How does a small helical protein hold on to a surface where oily groups and charges lie side by side? The target, a ChrR-like cupin domain-containing protein from Burkholderiales, offers strands bearing both hydrophobic and charged side chains, next to a helical stretch that mixes acids with an arginine. Covering such a site buries nonpolar surface, but it also takes water away from charges that then need partners.

The target sequence is: MINERHTVTRASPLSADGLWIPEGPGKWSRPLRFLKDGRGWVELMRLDPGTKLGLHRHTGEVHAFNLEGQRRLCTGEIVEPGDYVHESTGNVDWWEAVGDKALVVMVVVMGTVEYLGHNGEVKLRITAADRLDDYQRYCSEAGIEPQDLLER

The starting design, a 91-residue minibinder, is: MPTAEELAREVIEVIEEALKKVPESRKELKELFRLYIEKFRKVIENGDSLEELERVAYRFLRKVASYDLPDVSDILEEMIDKIKKVLEKIK

Predicted structure:
Amino acid sequence: MINERHTVTRASPLSADGLWIPEGPGKWSRPLRFLKDGRGWVELMRLDPGTKLGLHRHTGEVHAFNLEGQRRLCTGEIVEPGDYVHESTGNVDWWEAVGDKALVVMVVVMGTVEYLGHNGEVKLRITAADRLDDYQRYCSEAGIEPQDLLER
Amino acid sequence: MPTAEELAREVIEVIEEALKKVPESRKELKELFRLYIEKFRKVIENGDSLEELERVAYRFLRKVASYDLPDVSDILEEMIDKIKKVLEKIK
């Protein structure tokens, strides 16, 4: 007997732009899930070639699966479609979208993201609550009914 | 005690100063700055709270803080620091 406990996050009709929320120059997101008790979130990231994320620290683990395009890690390694990247708690890195196609990567982010300044100080901290608020505000401004992506 | 209007005007001035320094080749970054200048003007027009001002300001900062753009990195860091200093007046 099947006893399903799954939840489906729908790709459409939840966005006025189809599938992507603009995050600024060359960067877009699509939230998939906000984890229980604010402990993390799951999203797709889309970056135009040449978009580079600055130095940041993860306070928890990250699981990343590359779906399209090429991601260059700060080590020089190229991540291809189908590749998986794991980041241990406390990882500090930067990375970029490269090649001639937009990078699409699914990330499971535990904890928070801390963007760092030149002296290692935290410039900005991003939490699951911040990401949820950003999603809900985008939907409100766009006249879109948000999906219930919050794990209870 | 500062009002949301007073602080929004200060934030707009900081962004406008940074915008003048951003190269014309960074059209999308300039458009992001102009978008948020307008959002802060709406905070003023609507008589929004200090809480709303701070929310809009931090949303802007989160959008710009993630980038490594060497040609404008000093401009962005200076702007971020100045906006954070304006927001410290809320406490």
């Amino acid at each position: 007997m099947i006893n399903e406990r799954h939840t489906v996050t729908r790709a459409s009709p939840l966005s006025a732009d189809g599938l992507w929320i603009p995050e600024g120059p060359g960067k877009w997101s699509r939230p998939l899930r906000f984890l229980k008790d604010g402990r993390g979130w799951v999203e797709l990231m889309r970056l135009d070639p040449g978009t580079k994320l600055g130095l940041h620290r993860h306070t928890g683990e990250v699981h990343a699966f590359n779906l399209e395009g090429q991601r260059r890690l700060c080590t020089g390694e190229i991540v291809e479609p189908g590749d998986y990247v794991h980041e241990s708690t406390g990882n500090v890195d930067w990375w970029e979208a490269v090649g001639d196609k937009a990078l699409v990567v699914m990330v499971v982010v535990m904890g928070t993201v801390e963007y760092l300044g030149h002296n290692g100080e935290v410039k900005l901290r991003i939490t699951a609550a911040d990401r949820l608020d950003d999603y809900q505000r985008y939907c409100s401004e766009a006249g879109i009914e948000p999906q219930d992506l919050l794990e209870r | 005690m500062p009002t949301a209007e007073e602080l929004a005007r200060e934030v707009i001035e900081v962004i406008e100063e940074a915008l003048k320094k951003v190269p014309e080749s960074r059209k999308e970054l300039k458009e992001l700055f102009r978008l948020y200048i307008e959002k802060f003007r709406k905070v003023i027009e609507n008589g929004d709270s200090l809480e709303e001002l701070e929310r809009v300001a931090y949303r802007f900062l989160r959008k710009v803080a993630s980038y490594d753009l060497p040609d404008v990195s000093d401009i962005l860091e200076e702007m971020i620091d100045k906006i954070k200093k304006v927001l410290e007046k809320i406490k």

All structures and binding outcomes here are computed, and none is measured. Every substitution is in the binder, and each variant is built on the running best and compared with it.

Problem: Binder Arg59, in helix 3, forms salt bridges with target Asp134 and Glu141 but lies against the like-charged Arg137. Binder loop residue Tyr67 rests on target Gly24, Pro25 and Lys27 and hydrogen-bonds to the Pro25 backbone. Can we make R59Y/Y67F without losing binding?

Solution: Yes, binding is predicted to improve, and this variant becomes the running best. Tyr59 lies against target Asp134 and Arg137, while Phe67 gives up the hydrogen bond and adds contact with target Glu23. Binder Arg62 also settles against target Asp134. Relief of the repulsion between arginines is a plausible reason, though neither substitution is tested alone.

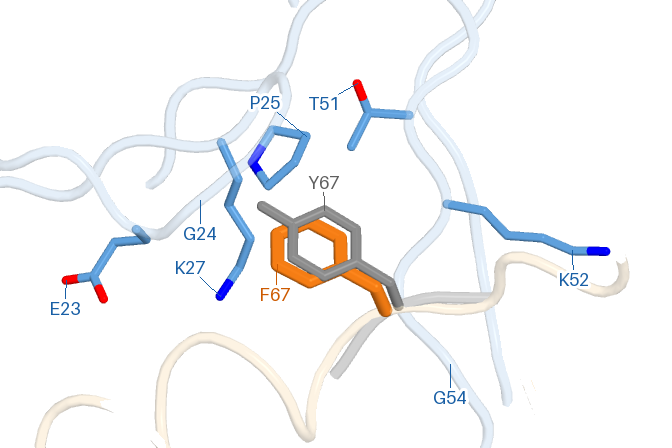
Y67F beside target Glu23, Gly24, Pro25 and Lys27, with the old side chain gray, the new one orange and target residues blue. The close-ups each come from a single predicted structure, whose polar contacts are dashed; the text counts only contacts that most of the models share.

Problem: Binder Arg62 lies across target Leu124 and Ile126 and pairs with Asp130 and Asp134. Binder Asp68 pairs with target Lys52. What would you expect R62N/D68T to do to binding, if anything?

Solution: Weaken it greatly, by the prediction. No reliable bound arrangement emerges, so there are no new contacts to read. Short, neutral side chains presumably cannot replace the salt bridges at these two parts of the site.

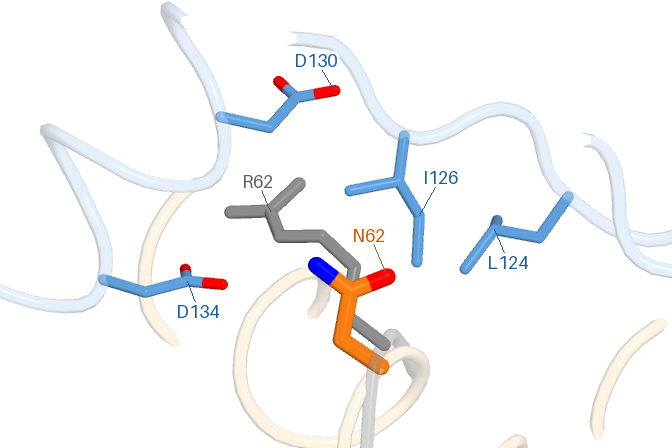
R62N, overlaid on the earlier design's pose, with target Leu124, Ile126, Asp130 and Asp134.

Problem: Binder Ala65, at the end of helix 3, touches target Tyr115 and Leu124. Binder Asp74, in helix 4, only grazes target His118. Does A65V/D74S make the association less stable?

Solution: No, the modelled association becomes more stable, and both substitutions carry forward. Val65 keeps the same target partners, and Ser74 has no lasting contact. Target Lys123 gains a salt bridge with binder Asp81 and loses its packing with binder Glu77. Valine may fill the hydrophobic patch better, but removing the aspartate could also matter.

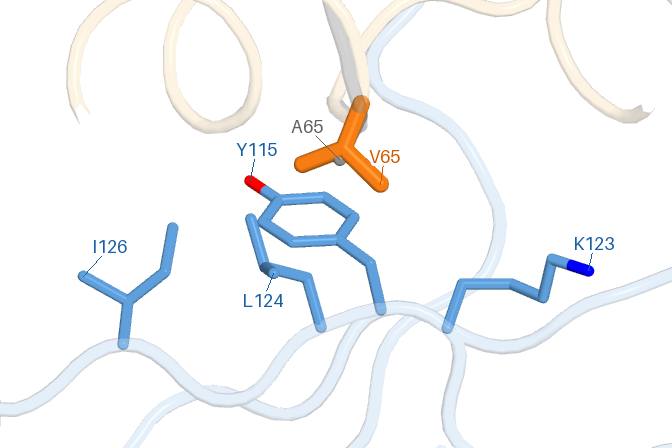
A65V with target Tyr115, Lys123, Leu124 and Ile126.

Problem: Binder Glu28, in helix 2, touches target Pro25, and binder Arg62 spans target Leu124, Ile126, Asp130 and Asp134. If we introduce E28Y/R62L, does binding go down?

Solution: Yes, predicted binding drops steeply. Tyr28 covers target Gly24 and Pro25, and Leu62 retains target Leu124 and Ile126, but both aspartate bridges vanish. Binder Ser66 also loses its hydrogen bond to target Lys27. The likely lesson is that hydrophobic contact does only part of the arginine's job.

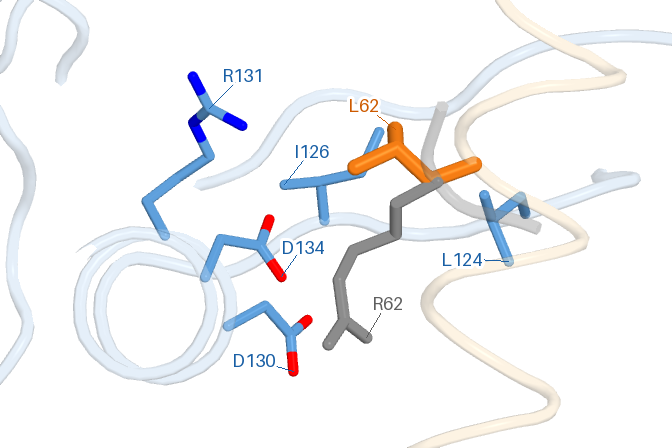
R62L with target Leu124, Ile126, Asp130 and Asp134.

Problem: Binder Tyr59 leans on target Asp134 and Arg137, and binder Phe67 on target Glu23, Gly24, Pro25 and Lys27. Is binding stronger or weaker with Y59E/F67Y?

Solution: Neither; it is computed to be about equal, and the running best stands. Glu59 bridges to target Arg137 but sits near the acidic Asp134 and Glu141, so attraction and repulsion may cancel. Tyr67 trades some packing for hydrogen bonds to the target backbone at Gly24 and Pro25.

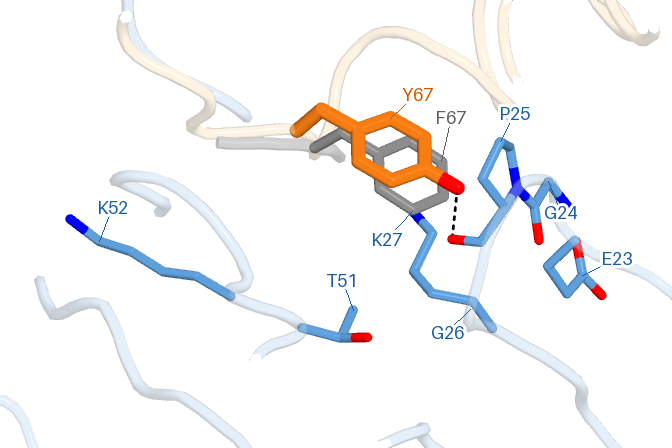
F67Y with target Glu23, Gly24, Pro25 and Lys27.

Problem: Binder Val65 contacts target Tyr115 and Leu124. Its loop neighbour Ser66 touches target Tyr115, hydrogen-bonds to Lys27, and pairs backbone to backbone with Gly54. How would you characterise binding after V65A/S66G?

Solution: Essentially unchanged in the model, so the variant is not kept. Ala65 reaches the same target residues, and Gly66 preserves only the backbone bond. Binder Glu77 gains contact with target Gly117 and Lys123, which may compensate. Neither the valine nor the serine hydroxyl appears indispensable.

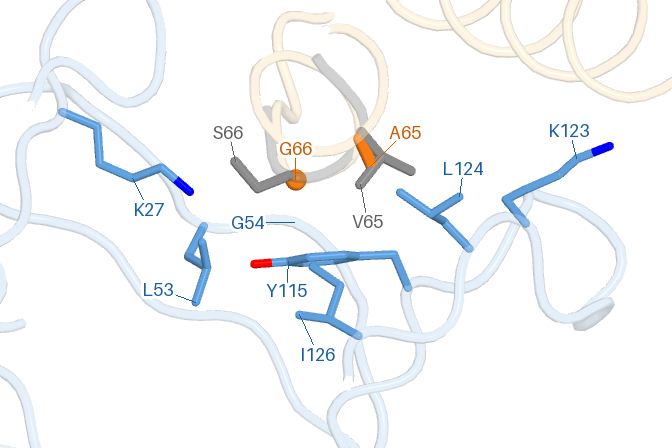
V65A/S66G with target Lys27, Gly54, Tyr115 and Leu124.

Problem: Binder Leu61, in helix 3, just brushes target Leu124, and binder Asp81, in helix 4, pairs with target Lys123. Can we order L61I/D81E without worrying about binding?

Solution: No, binding is expected to drop. Ile61 does contact target Leu124, but Glu81 finds no stable partner, and binder Glu77 takes over the bridge to target Lys123. These contacts do not readily explain the loss; a β-branched isoleucine may suit the helix less well.

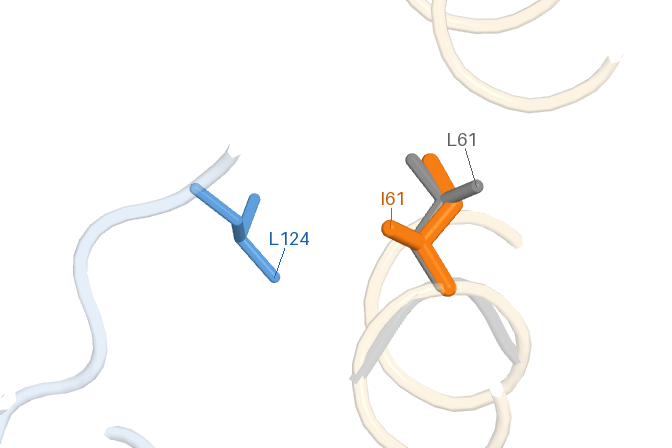
L61I with target Leu124.

Problem: Binder Tyr59 sits against target Asp134 and Arg137, one helical turn from binder Arg62 and its bridges to target Asp130 and Asp134. What should Y59R/R62K do to the strength of binding?

Solution: The model has it weakening sharply. Lys62 keeps target Leu124, Ile126 and the Asp134 bridge but misses Asp130, while Arg59 returns a positive charge to the side of target Arg137. Lysine's single amino group probably cannot span two carboxylates here as a broad guanidinium does, though both substitutions may contribute.

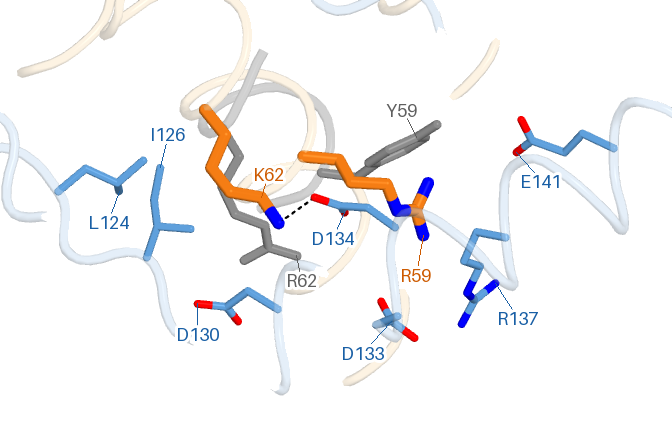
Y59R/R62K with target Leu124, Ile126, Asp130, Asp134 and Arg137.

Problem: In binder helix 3, Glu52 forms a salt bridge with target Arg137, and Tyr58 covers target Leu124. Does E52D/Y58K destabilise the association?

Solution: Yes, the computed association is less stable. Asp52 scarcely reaches target Arg137, and Lys58 makes no persistent contact. The shorter acid seems to fall short of its partner, and lysine is probably a poor stand-in for an aromatic ring over leucine.

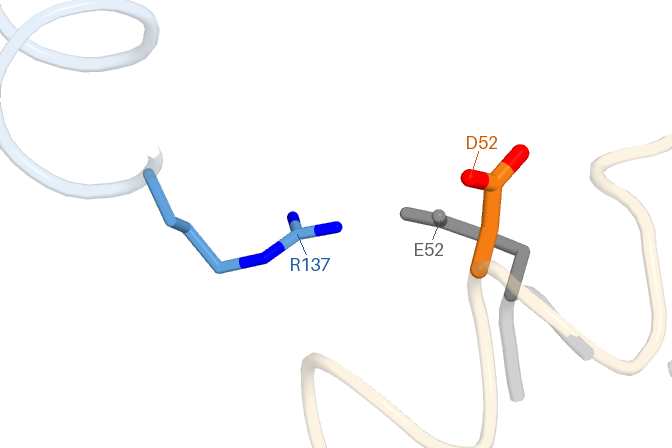
E52D with target Arg137.

Problem: Binder Glu28 rests on target Pro25, and binder Ser66 sits among target Lys27, Gly54 and Tyr115. So with E28F/S66Q, does binding go down?

Solution: Yes, it is predicted to fall. Yet Phe28 still meets target Pro25, Gln66 keeps the hydrogen bonds to target Lys27 and Gly54, and binder Phe67 adds target Thr51 and Leu53. The contacts leave this result unexplained, although fitting a longer side chain at position 66 may carry a cost.

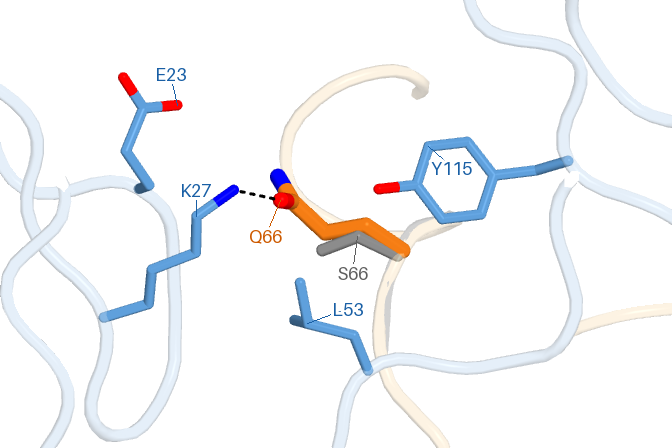
S66Q with target Glu23, Lys27, Leu53 and Tyr115.

Problem: In the binder loop, Phe67 touches target Glu23, Gly24, Pro25 and Lys27, whereas Leu69 has no regular target partner. Which word fits binding with F67Y/L69K, stronger or weaker?

Solution: Stronger, by the prediction, and this is the new running best. Tyr67 holds only target Pro25, but Lys69 hydrogen-bonds to the backbone of target Gly50. Binder Val65 also gains target Lys123, and binder Ser66 gains target Leu53, although the bridge from binder Asp81 is lost. The new loop anchor is a reasonable explanation, but no variant isolates it.

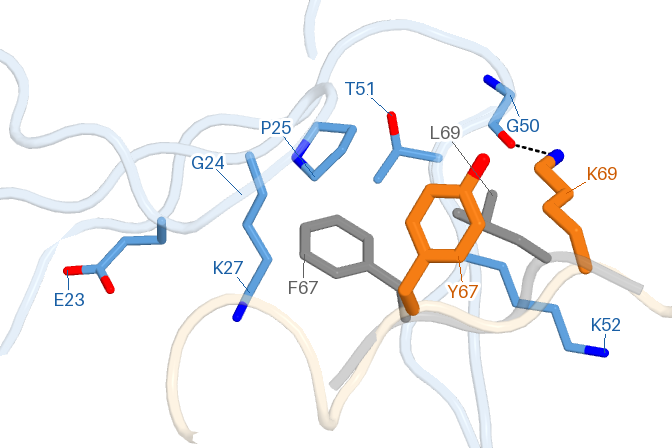
F67Y/L69K with target Gly24, Pro25, Lys27, Gly50 and Lys52.

Problem: Binder Lys39, in helix 2, pairs with target Glu141, and binder Leu61 now lies against target Leu124. How would you describe the binding outcome of K39N/L61Y?

Solution: Severely impaired in the model, which cannot place the binder with confidence. Asparagine removes the charge needed for the salt bridge, and a tyrosine ring may be too bulky beside target Leu124. Either could be responsible.

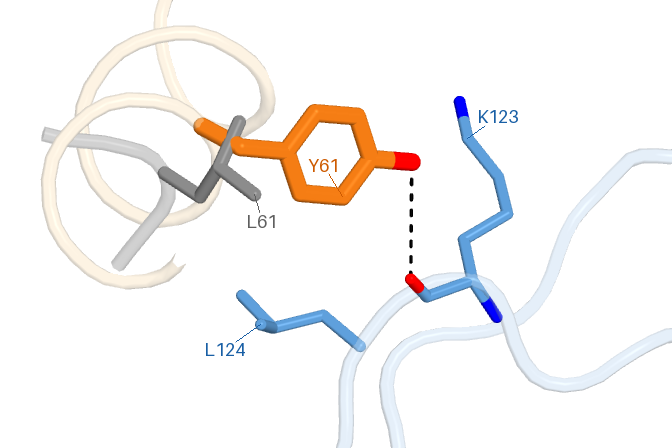
L61Y with target Lys123 and Leu124.

Problem: Binder Tyr59 contacts target Asp134 and Arg137. Binder Ser66 nestles against target Leu53 and Tyr115 while bonding to Lys27 and Gly54. Can we make Y59H/S66Y and keep our binding?

Solution: No, a large drop is predicted. His59 keeps the same partners. Tyr66 touches target Glu23, Lys27 and Leu53 but loses Tyr115 and both hydrogen bonds, and binder Asp68 no longer packs against target Lys52. The large ring plausibly pushes the loop out of its close fit.

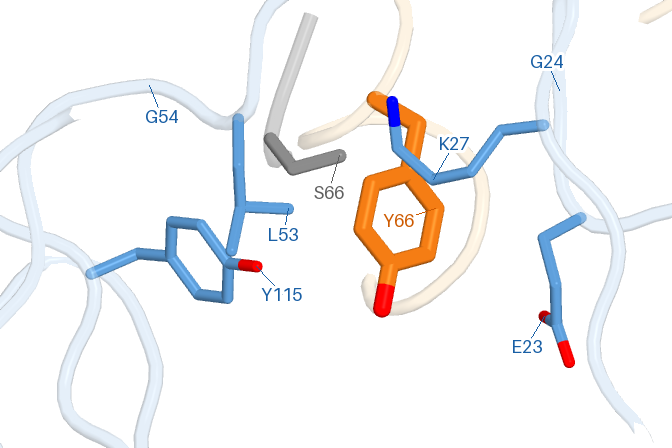
S66Y with target Glu23, Lys27, Leu53, Gly54 and Tyr115.

Problem: Binder Phe33 and Phe40, both in helix 2, make no sustained contact with the target. What, if anything, do you expect from F33I/F40L?

Solution: Probably nothing; computed binding is about the same, and the running best stays. Neither Ile33 nor Leu40 engages the target, and smaller hydrophobic side chains appear to be tolerated at these positions.

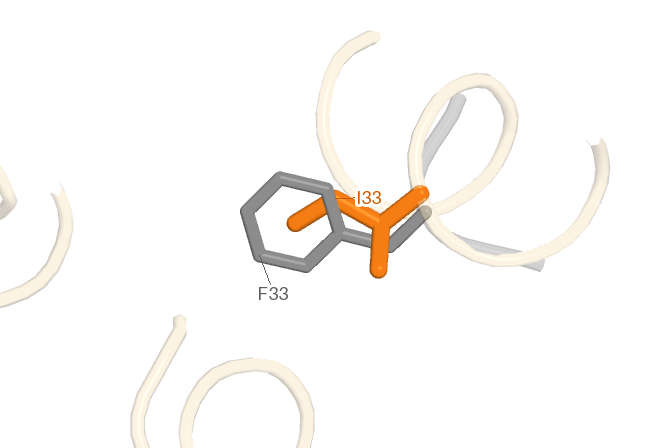
F33I, with no target residue near enough to be drawn.

Problem: Binder Leu61 meets target Leu124, and binder Ser66 hydrogen-bonds to target Lys27 and Gly54. Does L61R/S66K make the complex less stable?

Solution: Yes, much less stable by the prediction, with no trustworthy bound geometry. We can only infer why: Arg61 would bring a charge to a hydrophobic contact, and Lys66 would put a long, positive side chain beside target Lys27.

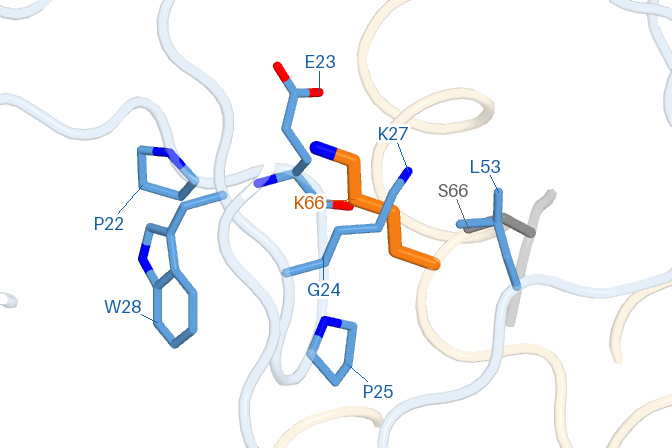
S66K, overlaid on the earlier design's pose, with target Glu23, Lys27, Trp28 and Leu53.

Problem: Binder Leu61 and Arg62 both touch target Leu124, and the arginine also reaches target Ile126, Asp130 and Asp134. If we introduce L61Y/R62E, does binding fall?

Solution: Yes, predicted binding falls a long way, and the model settles on no convincing complex. Glu62 would face two target aspartates, likely turning attraction into repulsion. Tyr61 may add crowding, as suspected for K39N/L61Y.

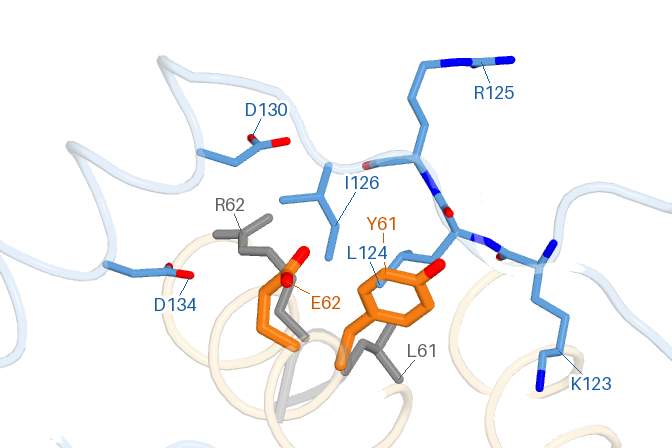
L61Y/R62E, overlaid on the earlier design's pose, with target Leu124, Ile126, Asp130 and Asp134.

Problem: Binder Tyr59 covers target Asp134 and Arg137, while binder Ser66 engages target Lys27, Leu53, Gly54 and Tyr115. Is binding with Y59R/S66N stronger or weaker?

Solution: Much weaker, as computed. Asn66 keeps serine's contacts and adds a hydrogen bond to target Tyr115, and Arg59 bridges to target Asp133 and Asp134. However, binder Arg59 and Arg55 both lie near target Arg137, and binder Arg62 and Glu77 lose some packing. Repulsion and a poorer fit may outweigh the added polar bonds.

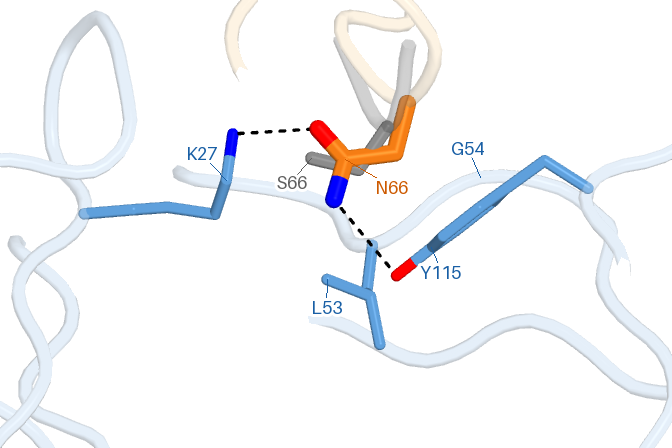
S66N with target Lys27, Leu53, Gly54 and Tyr115.

The best design overall is the F67Y/L69K variant. It differs from the start by R59Y/A65V/L69K/D74S, with position 67 back at tyrosine. It is predicted to bind far better than the start, and its interface is modelled with confidence.

Its sequence is: MPTAEELAREVIEVIEEALKKVPESRKELKELFRLYIEKFRKVIENGDSLEELERVAYYFLRKVVSYDKPDVSSILEEMIDKIKKVLEKIK

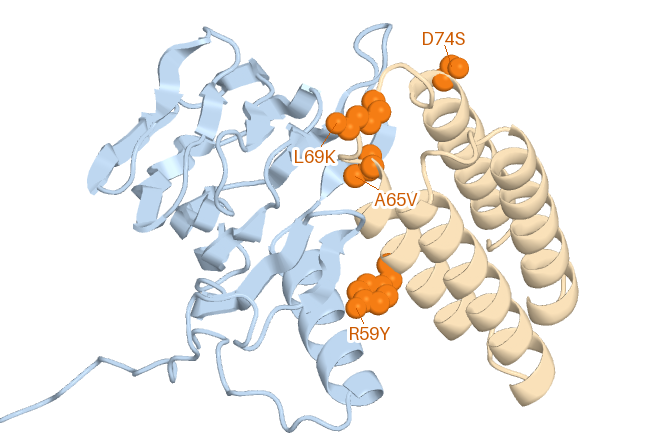
The whole final complex, with the target pale blue, the binder pale orange and the side chains that differ from the start as orange spheres.

What, then, does this target want? The predictions favor an interface carried by binder helix 3 and the following loop. At its centre is Arg62, whose stalk lies on target Leu124 and Ile126 while its tip pairs with Asp130 and Asp134. Every variant replacing it is predicted to bind far worse, though each carries a second substitution. Around it, the predictions favor binder Tyr58, Leu61 and a small hydrophobic residue at 65 to cover target Leu124, and binder Glu52, long enough to reach target Arg137. At binder position 59, tyrosine serves and glutamate seems tolerated.

In the binder loop, they favor serine or glycine at 66 for the backbone bond to target Gly54, an aromatic ring at 67 over target Pro25, Asp68 facing target Lys52, and Lys69 reaching target Gly50. They argue against arginine at binder position 59, bulk or charge at 61, and larger side chains at 66, even when those changes bring new contacts.